Student: I'd like to learn what makes a small binder better against this target, a response regulator transcription factor from Bacillota. Here are the two starting sequences.
Target: MIRVVIAEDHHIVREGLRVLLERTGEIEIVGEADDGEKALRLIKRLRPDVALIDIVMPAFNGNQLLVKLKELNLPTIPIVLSMYSEPEVVREALKNGARGYLLKSSVFQELMIAIRACLNNETYLSPAISQLLVEDYITEKESLSRSLTPRESELLQLIVKGYKNREIAERMMIALKTVENHRANIMKKLNVTNTAELIVTAVKEGIVKLDE
Starting binder: SEEEERRRRAMRRLYERMEERLEELAGEMPPEEAMDRVQEEGVREALRLGLAEEDDEDEARLFFRWFLDYYRALAQ

Predicted starting complex, target first:
């Protein structure tokens, strides 16, 4: 019997998973949690073989749970079951230690395949997720340095040099609002949320060189 | 708790009823039409019984389809 904990805040999904998994005759649901903190306590105590984790949970979300499982080096295999397929969401879960990532819209047989694969030390991704990650990886590698417009590249260089928005507006002879818009677009394109991250990412990825 | 167990039993009965309903309709209409009807009947019943809320409706609908797909695969 494969011992499983379910971390899911929606009652309908949680009970439906229990019904389907127990009918296989291969799965025992040893615990259920509606938030990540309760899930972590159950996993530490019960040491299940697998944890089925919804990324989106209130308070202590699934990514925080994944990080904690990885930090504690627990043997439990975390498999994400989610409605979200955005590459950034999937990459974050995998970086945080998820051994599988499936869409809730997938057929149930895929979940059993994933559980068996992960128990054999493999990583399982839904085919749709795999396709999206490969496409995103290829596109990101090829176009990261090319995705900025010439004006965005010019503005990014001034940001890295430490100029403030008003100084940038003066140097580029554009409105302050236009600087703010360019900055927001660059942050979105580089997937960062603050200036420090922007500078680090720009230099690390070779998009901008410091003048030396 | 008694309330959690009562909810769990109600949810299990809902899933069982959906299975029975799908079998009832299987001889009356195309399989995909039967699936659509049972899926929507399940959502409506879950809302009526307070087992789902309006904010959960889309996720419940999606998961009921997943459940019914699996049930049908086990039957044949």
């Amino acid at each position: 019997m494969i011992r499983v904990v379910i971390a899911e805040d929606h009652h309908i999904v949680r009970e439906g998973l229990r019904v389907l998994l127990e009918r296989t005759g291969e799965i025992e649901i040893v615990g259920e949690a509606d938030d990540g903190e309760k899930a972590l306590r159950l996993i530490k105590r019960l040491r299940p073989d697998v944890a089925l984790i919804d990324i989106v949970m209130p308070a202590f979300n699934g990514n925080q749970l994944l990080v904690k499982l990885k930090e504690l080096n627990l043997p439990t295999i975390p498999i994400v079951l989610s409605m979200y397929s955005e590459p950034e969401v999937v990459r974050e879960a995998l970086k945080n230690g998820a051994r599988g990532y499936l869409l809730k819209s997938s057929v149930f047989q895929e979940l059993m395949i994933a559980i068996r694969a992960c128990l054999n030390n493999e990583t399982y991704l839904s085919p749709a997720i795999s396709q999206l990650l490969v496409e995103d990886y290829i596109t990101e590698k090829e176009s990261l340095s090319r995705s900025l417009t010439p004006r965005e590249s010019e503005l990014l260089q001034l940001i890295v040099k430490g100029y403030k928005n008003r100084e940038i507006a003066e140097r580029m002879m554009i409105a302050l609002k236009t600087v703010e818009n360019h900055r927001a677009n660059i942050m979105k394109k580089l997937n960062v949320t603050n200036t420090a991250e922007l500078i680090v990412t720009a230099v690390k990825e070779g998009i901008v060189k410091l003048d030396e | 708790s008694e309330e959690e167990e009562r909810r769990r039993r109600a949810m299990r009965r809902l899933y069982e009823r959906m299975e029975e309903r799908l079998e009832e309709l299987a001889g009356e209409m195309p399989p995909e039409e039967a699936m659509d009807r049972v899926q929507e009947e399940g959502v409506r019943e879950a809302l009526r019984l307070g087992l789902a809320e309006e904010d959960d409706e889309d996720e419940a609908r999606l998961f009921f389809r997943w459940f019914l797909d699996y049930y049908r695969a086990l039957a044949q």
How does this design sit?

Tutor: Two of its helices lie against the target. Binder helix 1 runs along the target helix holding Ile12, Glu15, Val19 and Arg23, using Arg7, Met11, Tyr15 and Glu19. Binder helix 3 brings Phe63, Trp66, Phe67 and Tyr70 to target Val13, Leu17, Leu20 and Phe108. Every structure and binding outcome we discuss comes from a prediction model, not from a laboratory measurement.

Student: Take E19V and A60V, on helices 1 and 3. Tighter or looser binding after this pair?

Tutor: Neither, really: predicted binding is about the same, so the baseline stays. Glu19 forms a salt bridge with target Arg23, and Val19 has no steady partner. Val60 meets target Ile12 only lightly, where Ala60 rests against it. Binder Tyr15 gains contact with Ile12 and Tyr71 with Arg23, which may offset the lost charge pair.

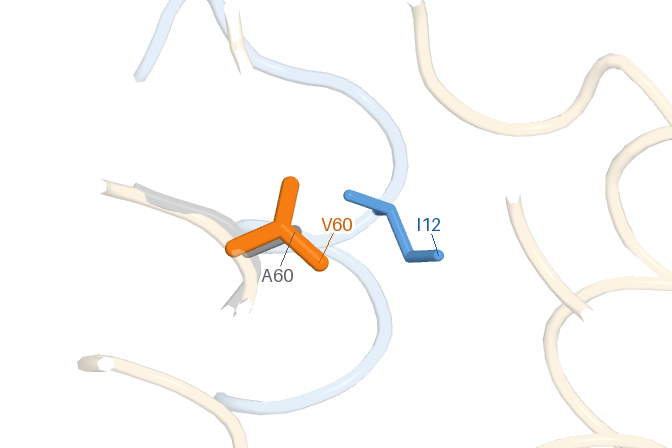
A60V beside target Ile12, with the old side chain in gray, the new one in orange and the target in blue. Only one of the repeated predictions is pictured each time, with dashes for its possible hydrogen bonds; the discussion ignores those that don't recur across predictions.

Student: Next, R8K and Y15F on helix 1 with E59R and F63S on helix 3. Does this set make the association less stable?

Tutor: No, its modelled stability is about the same, and the baseline stays. Lys8 keeps the salt bridge to target Glu32. Phe15 loses a hydrogen bond to the backbone of Ile12 but reaches Val19. Arg59 gives up Glu59's salt bridge with target Lys104 and hydrogen-bonds to His10. Ser63 leaves Val13, Gly16 and Leu17, and bonds to the Ile12 backbone instead. Gains and losses seem to balance, though four mutations together can't be separated.

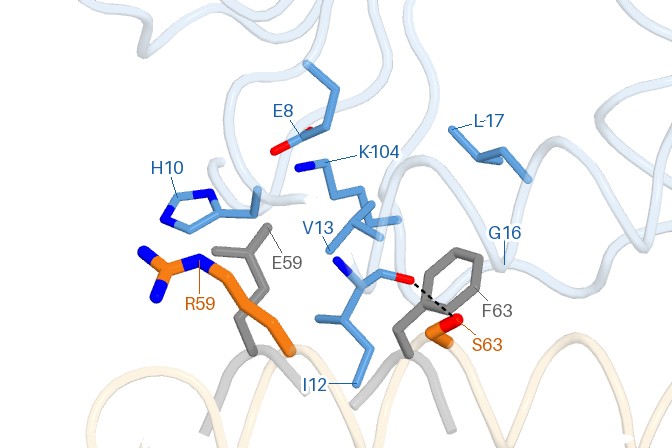
E59R and F63S, with target residues including His10, Ile12, Val13, Leu17 and Lys104.

Student: Now a single mutation, M11K, in the middle of helix 1. Is it tolerated without loss of affinity?

Tutor: No, affinity is predicted to be lost, and the baseline stays. Met11 lies against target His11, Ile12 and Glu15. With Lys11 the model can't place the binder reliably, so there are no new contacts to read. A likely reason is that a charged side chain replaces a greasy one beside Ile12.

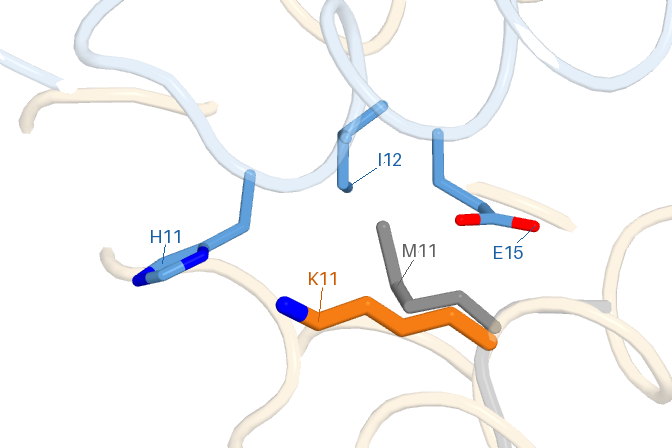
M11K laid onto the earlier design's pose, near target His11, Ile12 and Glu15.

Student: What about F63R with Y71D, both on helix 3? Would they hurt how this binder sticks to the target?

Tutor: Yes, they're predicted to hurt badly, so the baseline stays. Phe63 sits against target Val13, Gly16 and Leu17, while Tyr71 only grazes Arg23. The new placement is again unreliable. A long, charged arginine probably suits that greasy patch poorly, but Y71D came along too, so the blame isn't settled.

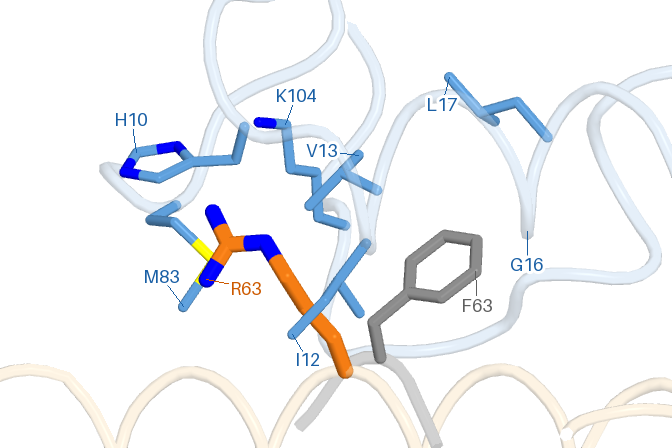
F63R, with target residues including Ile12, Val13, Gly16 and Leu17.

Student: Rate Y70A, near the end of helix 3: helps, hurts, or neutral?

Tutor: Helps, according to the prediction, and this variant becomes the baseline. Ala70 still touches target Leu20 and Phe108, as Tyr70 does. Around it, binder Phe63 gains Ile12, Trp66 gains Leu20 and Leu74 gains Phe108, while a few contacts at Val13, Ser105 and Leu81 go. Perhaps the smaller side chain lets its neighbors settle closer in this pose.

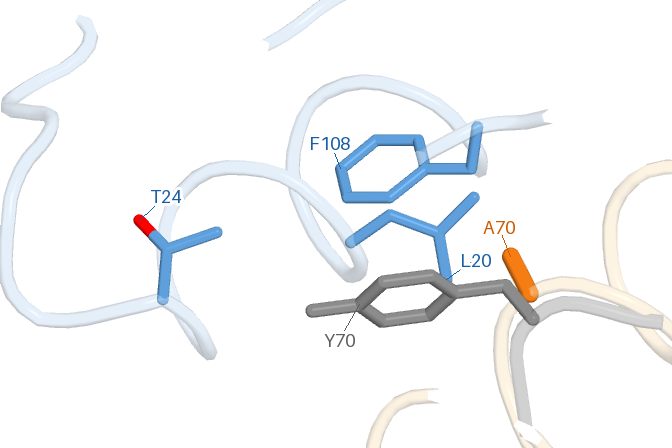
Y70A beside target Leu20, Thr24 and Phe108.

Student: On that new baseline, L51M in a loop joins F67T, A73H and L74N on helix 3. Do they leave binding unchanged?

Tutor: No, predicted binding goes down, and the baseline stays. Phe67 covers target Gly16, Val19 and Leu20; Thr67 keeps only Leu20. Asn74 loses Leu74's contact with Phe108, while His73 gains Gln109. Met51 touches Ile12 as lightly as Leu51 does. The smaller, more polar threonine may be part of the problem, but the four mutations aren't tested apart.

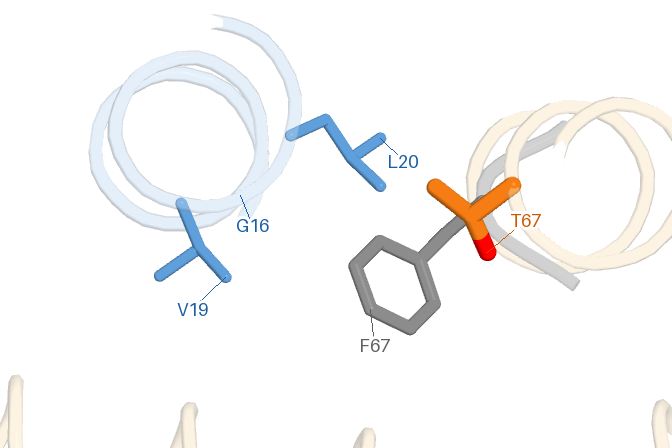
F67T beside target Gly16, Val19 and Leu20.

Student: Tighter or looser binding after Y15L on helix 1 plus E59S on helix 3?

Tutor: Looser, by the prediction, so the baseline stays. Tyr15 hydrogen-bonds to the backbone of target Ile12 and touches Ile12, Glu15 and Gly16; Leu15 has only Val19. Glu59 pairs with Lys104 and hydrogen-bonds to His10; Ser59 merely rests against His10. One mutation removes an aromatic ring and the other a negative charge, and either loss may matter.

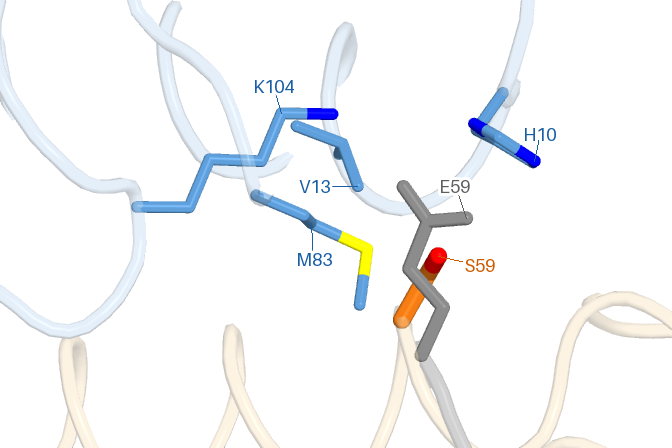
E59S near target His10, Val13, Met83 and Lys104.

Student: Consider M11V on helix 1, R37E on helix 2, and L62Q and A70Y on helix 3. Does this set make the association less stable?

Tutor: No, computed stability is about the same, and the baseline stays. Val11 keeps Met11's contacts with target His11, Ile12 and Glu15. Position 37 has no steady contact either way. Gln62 loses Met83, and Tyr70 meets Leu20 and Phe108 just as Ala70 does. Val11 is still greasy, which may be why it fits here.

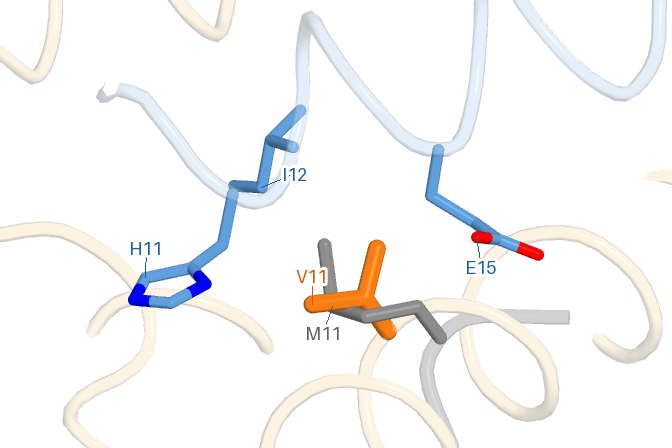
M11V beside target His11, Ile12 and Glu15.

Student: Is D56E, at the start of helix 3's contact face, tolerated without loss of affinity?

Tutor: Yes, with predicted affinity unchanged, so the baseline stays. Asp56 only brushes target His10, and Glu56 has no steady contact. The charge is the same and there is little contact to lose.

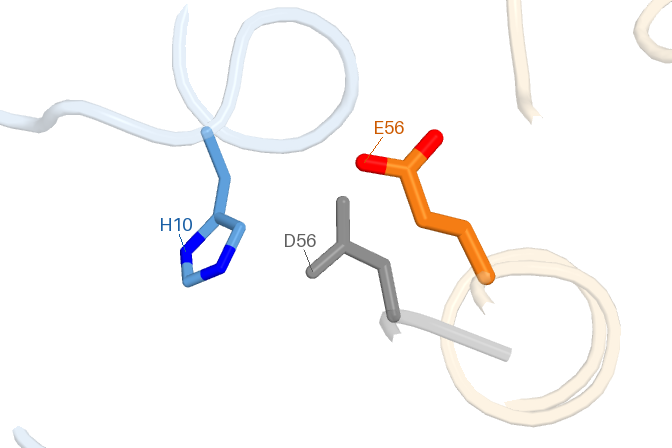
D56E near target His10.

Student: Would R7Q, early in helix 1, hurt how this binder sticks to the target?

Tutor: No, likely no real effect, and the baseline stays. Arg7 hydrogen-bonds to target His11 and lies against it. Gln7 keeps the contact without the bond, so in this pose that bond seems to be worth little.

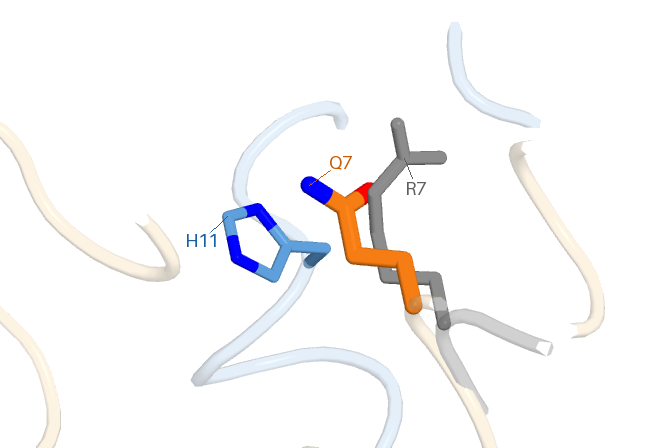
R7Q beside target His11.

Student: Rate M11L, L51W and L74A together, on helix 1, the loop and helix 3: helps, hurts, or neutral?

Tutor: Helps, the model predicts, and this becomes the baseline. Leu11 keeps target His11 and Glu15 but drops Ile12. Trp51 still only skims Ile12, and Ala74 gives up Phe108. Elsewhere, Leu62 gains Ser105 and Trp66 gains Val107. These contacts don't really explain the improvement, and no single mutation can claim it.

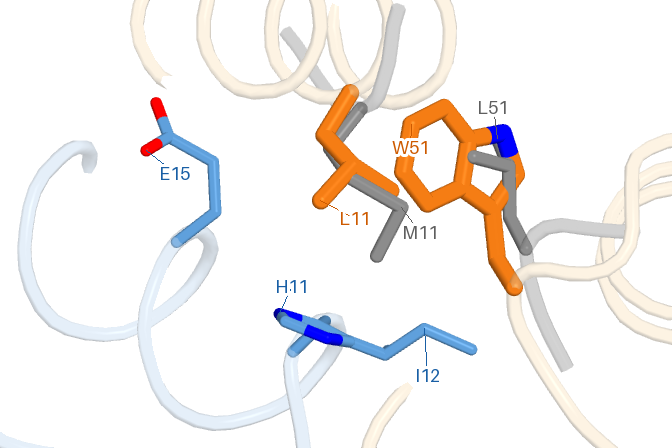
M11L and L51W near target His11, Ile12 and Glu15.

Student: Now R8I on helix 1 and F63I on helix 3. Do they leave binding unchanged?

Tutor: No, predicted binding goes up, giving a new baseline. Arg8 pairs with target Glu32 but sits close to Arg18, a like charge. Ile8 instead lies against Glu15 and Val19. Ile63 keeps Val13 and Gly16 but loses Leu17. The whole pose shifts, and binder Arg7 now forms a salt bridge with Glu15. Removing a positive charge near Arg18 may help, though the two mutations come together.

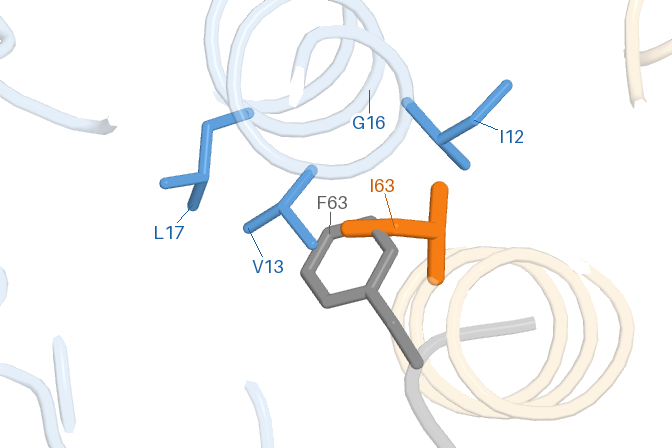
F63I beside target Ile12, Val13, Gly16 and Leu17.

Student: Tighter or looser after L11V, W51L, L62Q and A70F, spread over helix 1, the loop and helix 3?

Tutor: Looser, and by a wide margin in the prediction; the baseline stays. Val11 loses target Val19, and Leu51 loses Trp51's hydrogen bond to Glu15. Gln62 trades Lys104 for Met83 and Ser105, while Phe70 trades Phe108 for Leu20 and Arg23. The pose shifts again, and Arg7 loses its salt bridge with Glu15. Those lost polar links may contribute, but the cause can't be pinned to one position.

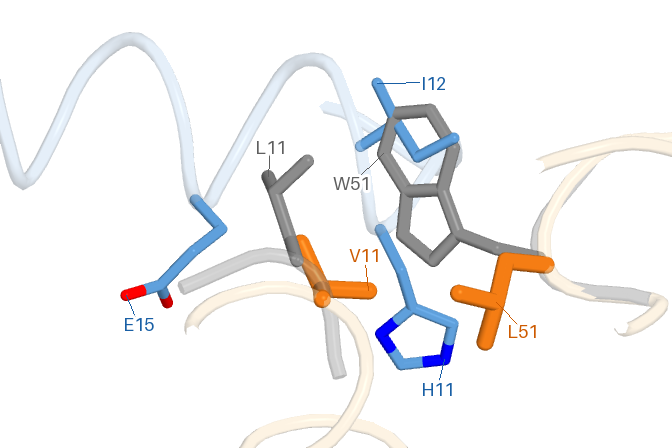
L11V and W51L with the old binder laid onto the new pose, near target His11, Ile12 and Glu15.

Student: Does Y15F on helix 1 with A70Y on helix 3 make the association less stable?

Tutor: No, it's predicted to become more stable, and the baseline moves here. Tyr15 hydrogen-bonds to the backbone of target Gly16. Phe15 gives that up, keeps Val19 and adds Leu20. Tyr70 touches Arg23, Thr24 and Phe108, where Ala70 has only Phe108. The likely gain is more contact from a larger aromatic side chain, though the pair isn't split.

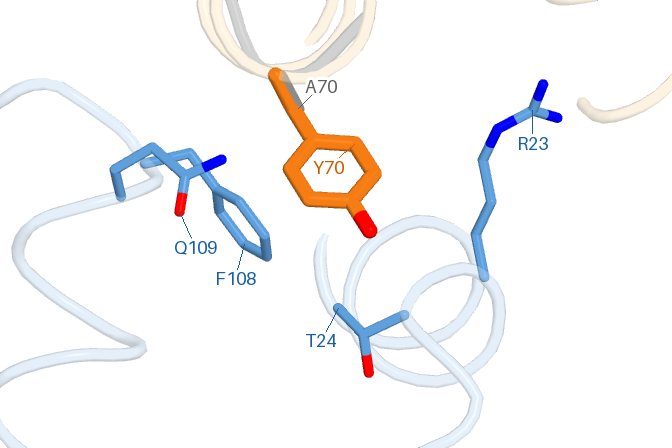
A70Y near target Arg23, Thr24, Phe108 and Gln109.

Student: Are E4D and R12Q on helix 1, with E59D and Y71L on helix 3, tolerated without loss of affinity?

Tutor: Yes, and predicted affinity even improves, so this is the new baseline. Asp59 hydrogen-bonds to target His10 and keeps Ile12 and Val13. Gln12 stays on Val19 but loses Arg12's salt bridge with Glu22. Position 4 has no steady contact before or after, and Leu71 loses a faint touch on Arg23. Trp66 also gains Val13. The new bond to His10 may help, but four mutations share the result.

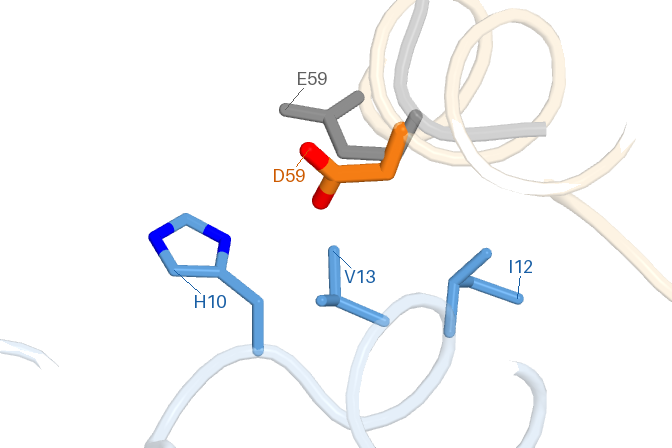
E59D beside target His10, Ile12 and Val13.

Student: Would R7K and E19D on helix 1, plus F67L on helix 3, hurt how this binder sticks to the target?

Tutor: Yes, they're predicted to hurt a great deal, and the baseline stays. Lys7 loses Arg7's salt bridge with target Glu15 and hardly meets it. Asp19 keeps the salt bridge with Arg23. Leu67 holds Leu20 but drops Arg23. The lost charge pair and the lost aromatic ring are both plausible causes.

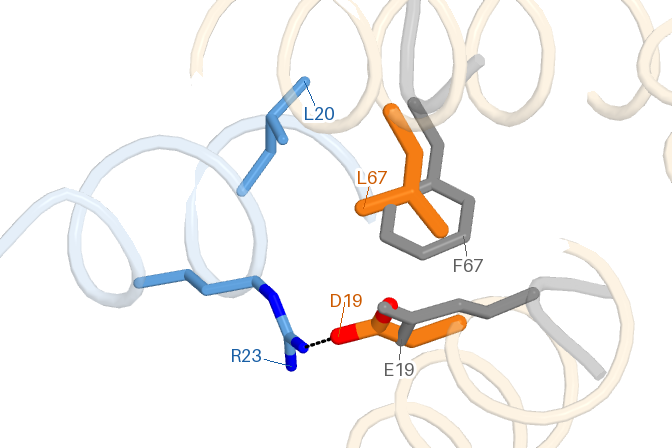
F67L and E19D near target Leu20 and Arg23.

Student: Rate I8K on helix 1 with I63Y on helix 3: helps, hurts, or neutral?

Tutor: Hurts, and severely, in the prediction; the baseline stays. Ile8 lies against target Glu15, Arg18 and Val19, and Ile63 against Ile12 and Gly16. The model finds no dependable placement for the new pair. Lys8 would put a positive charge back near Arg18, and Tyr63 may be too large for its spot.

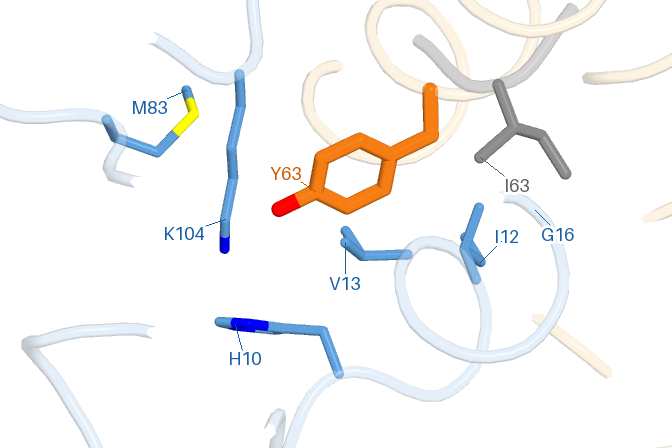
I63Y, with target residues including His10, Ile12, Val13 and Gly16.

Student: So which design is best overall?

Tutor: The variant with E4D, R12Q, E59D and Y71L, predicted to bind far better than the starting design.
Best design: SEEDERRIRALQRLFERMEERLEELAGEMPPEEAMDRVQEEGVREALRLGWAEEDDEDDARLIFRWFLDYLRAAAQ

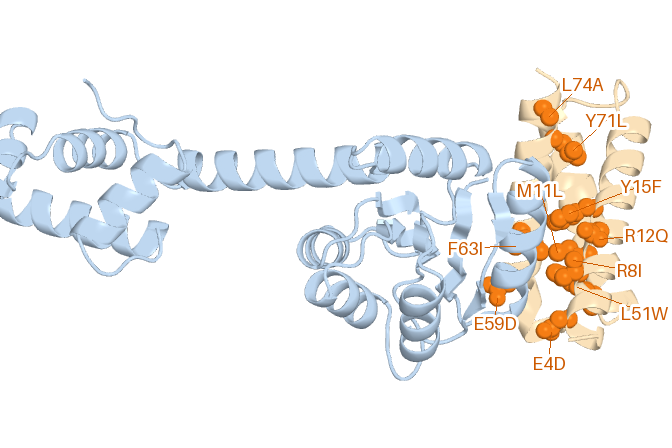
The whole final complex, with the target in pale blue, the binder in pale orange, and side chains that differ from the start as orange spheres.

Student: What does this target want from a binder, then?

Tutor: The predictions favor a greasy core with charges at its edges. Trp66 is the centerpiece, reaching target Val13, Leu17, Leu20, Leu81 and Phe108 and bonding to the backbone of Lys104 and Ser106, though no variant tests it. Position 11 wants a greasy side chain: lysine alone looks harmful, leucine sits in the best design, and valine gives mixed results in company. Isoleucine suits positions 8 and 63 in the final pose.

Student: And the aromatic and charged positions?

Tutor: Phenylalanine is favored at 67, and at 15 an aromatic looks safer than leucine. Position 70 depends on its surroundings, since both Y70A and, later, A70Y appear in improved variants. At the edges, Arg7 faces Glu15, Glu19 faces Arg23, and Asp59 faces His10. Yet R7Q and the variant with E19V look neutral in earlier poses, so those pairings aren't always decisive.

Student: What should I avoid?

Tutor: Mainly, putting lysine or arginine into the greasy patch around Ile12, Val13 and Gly16, or trimming Phe67. Most of these mutations were tested in groups, so treat each lesson beyond M11K, Y70A, D56E and R7Q as a lead rather than a proven cause.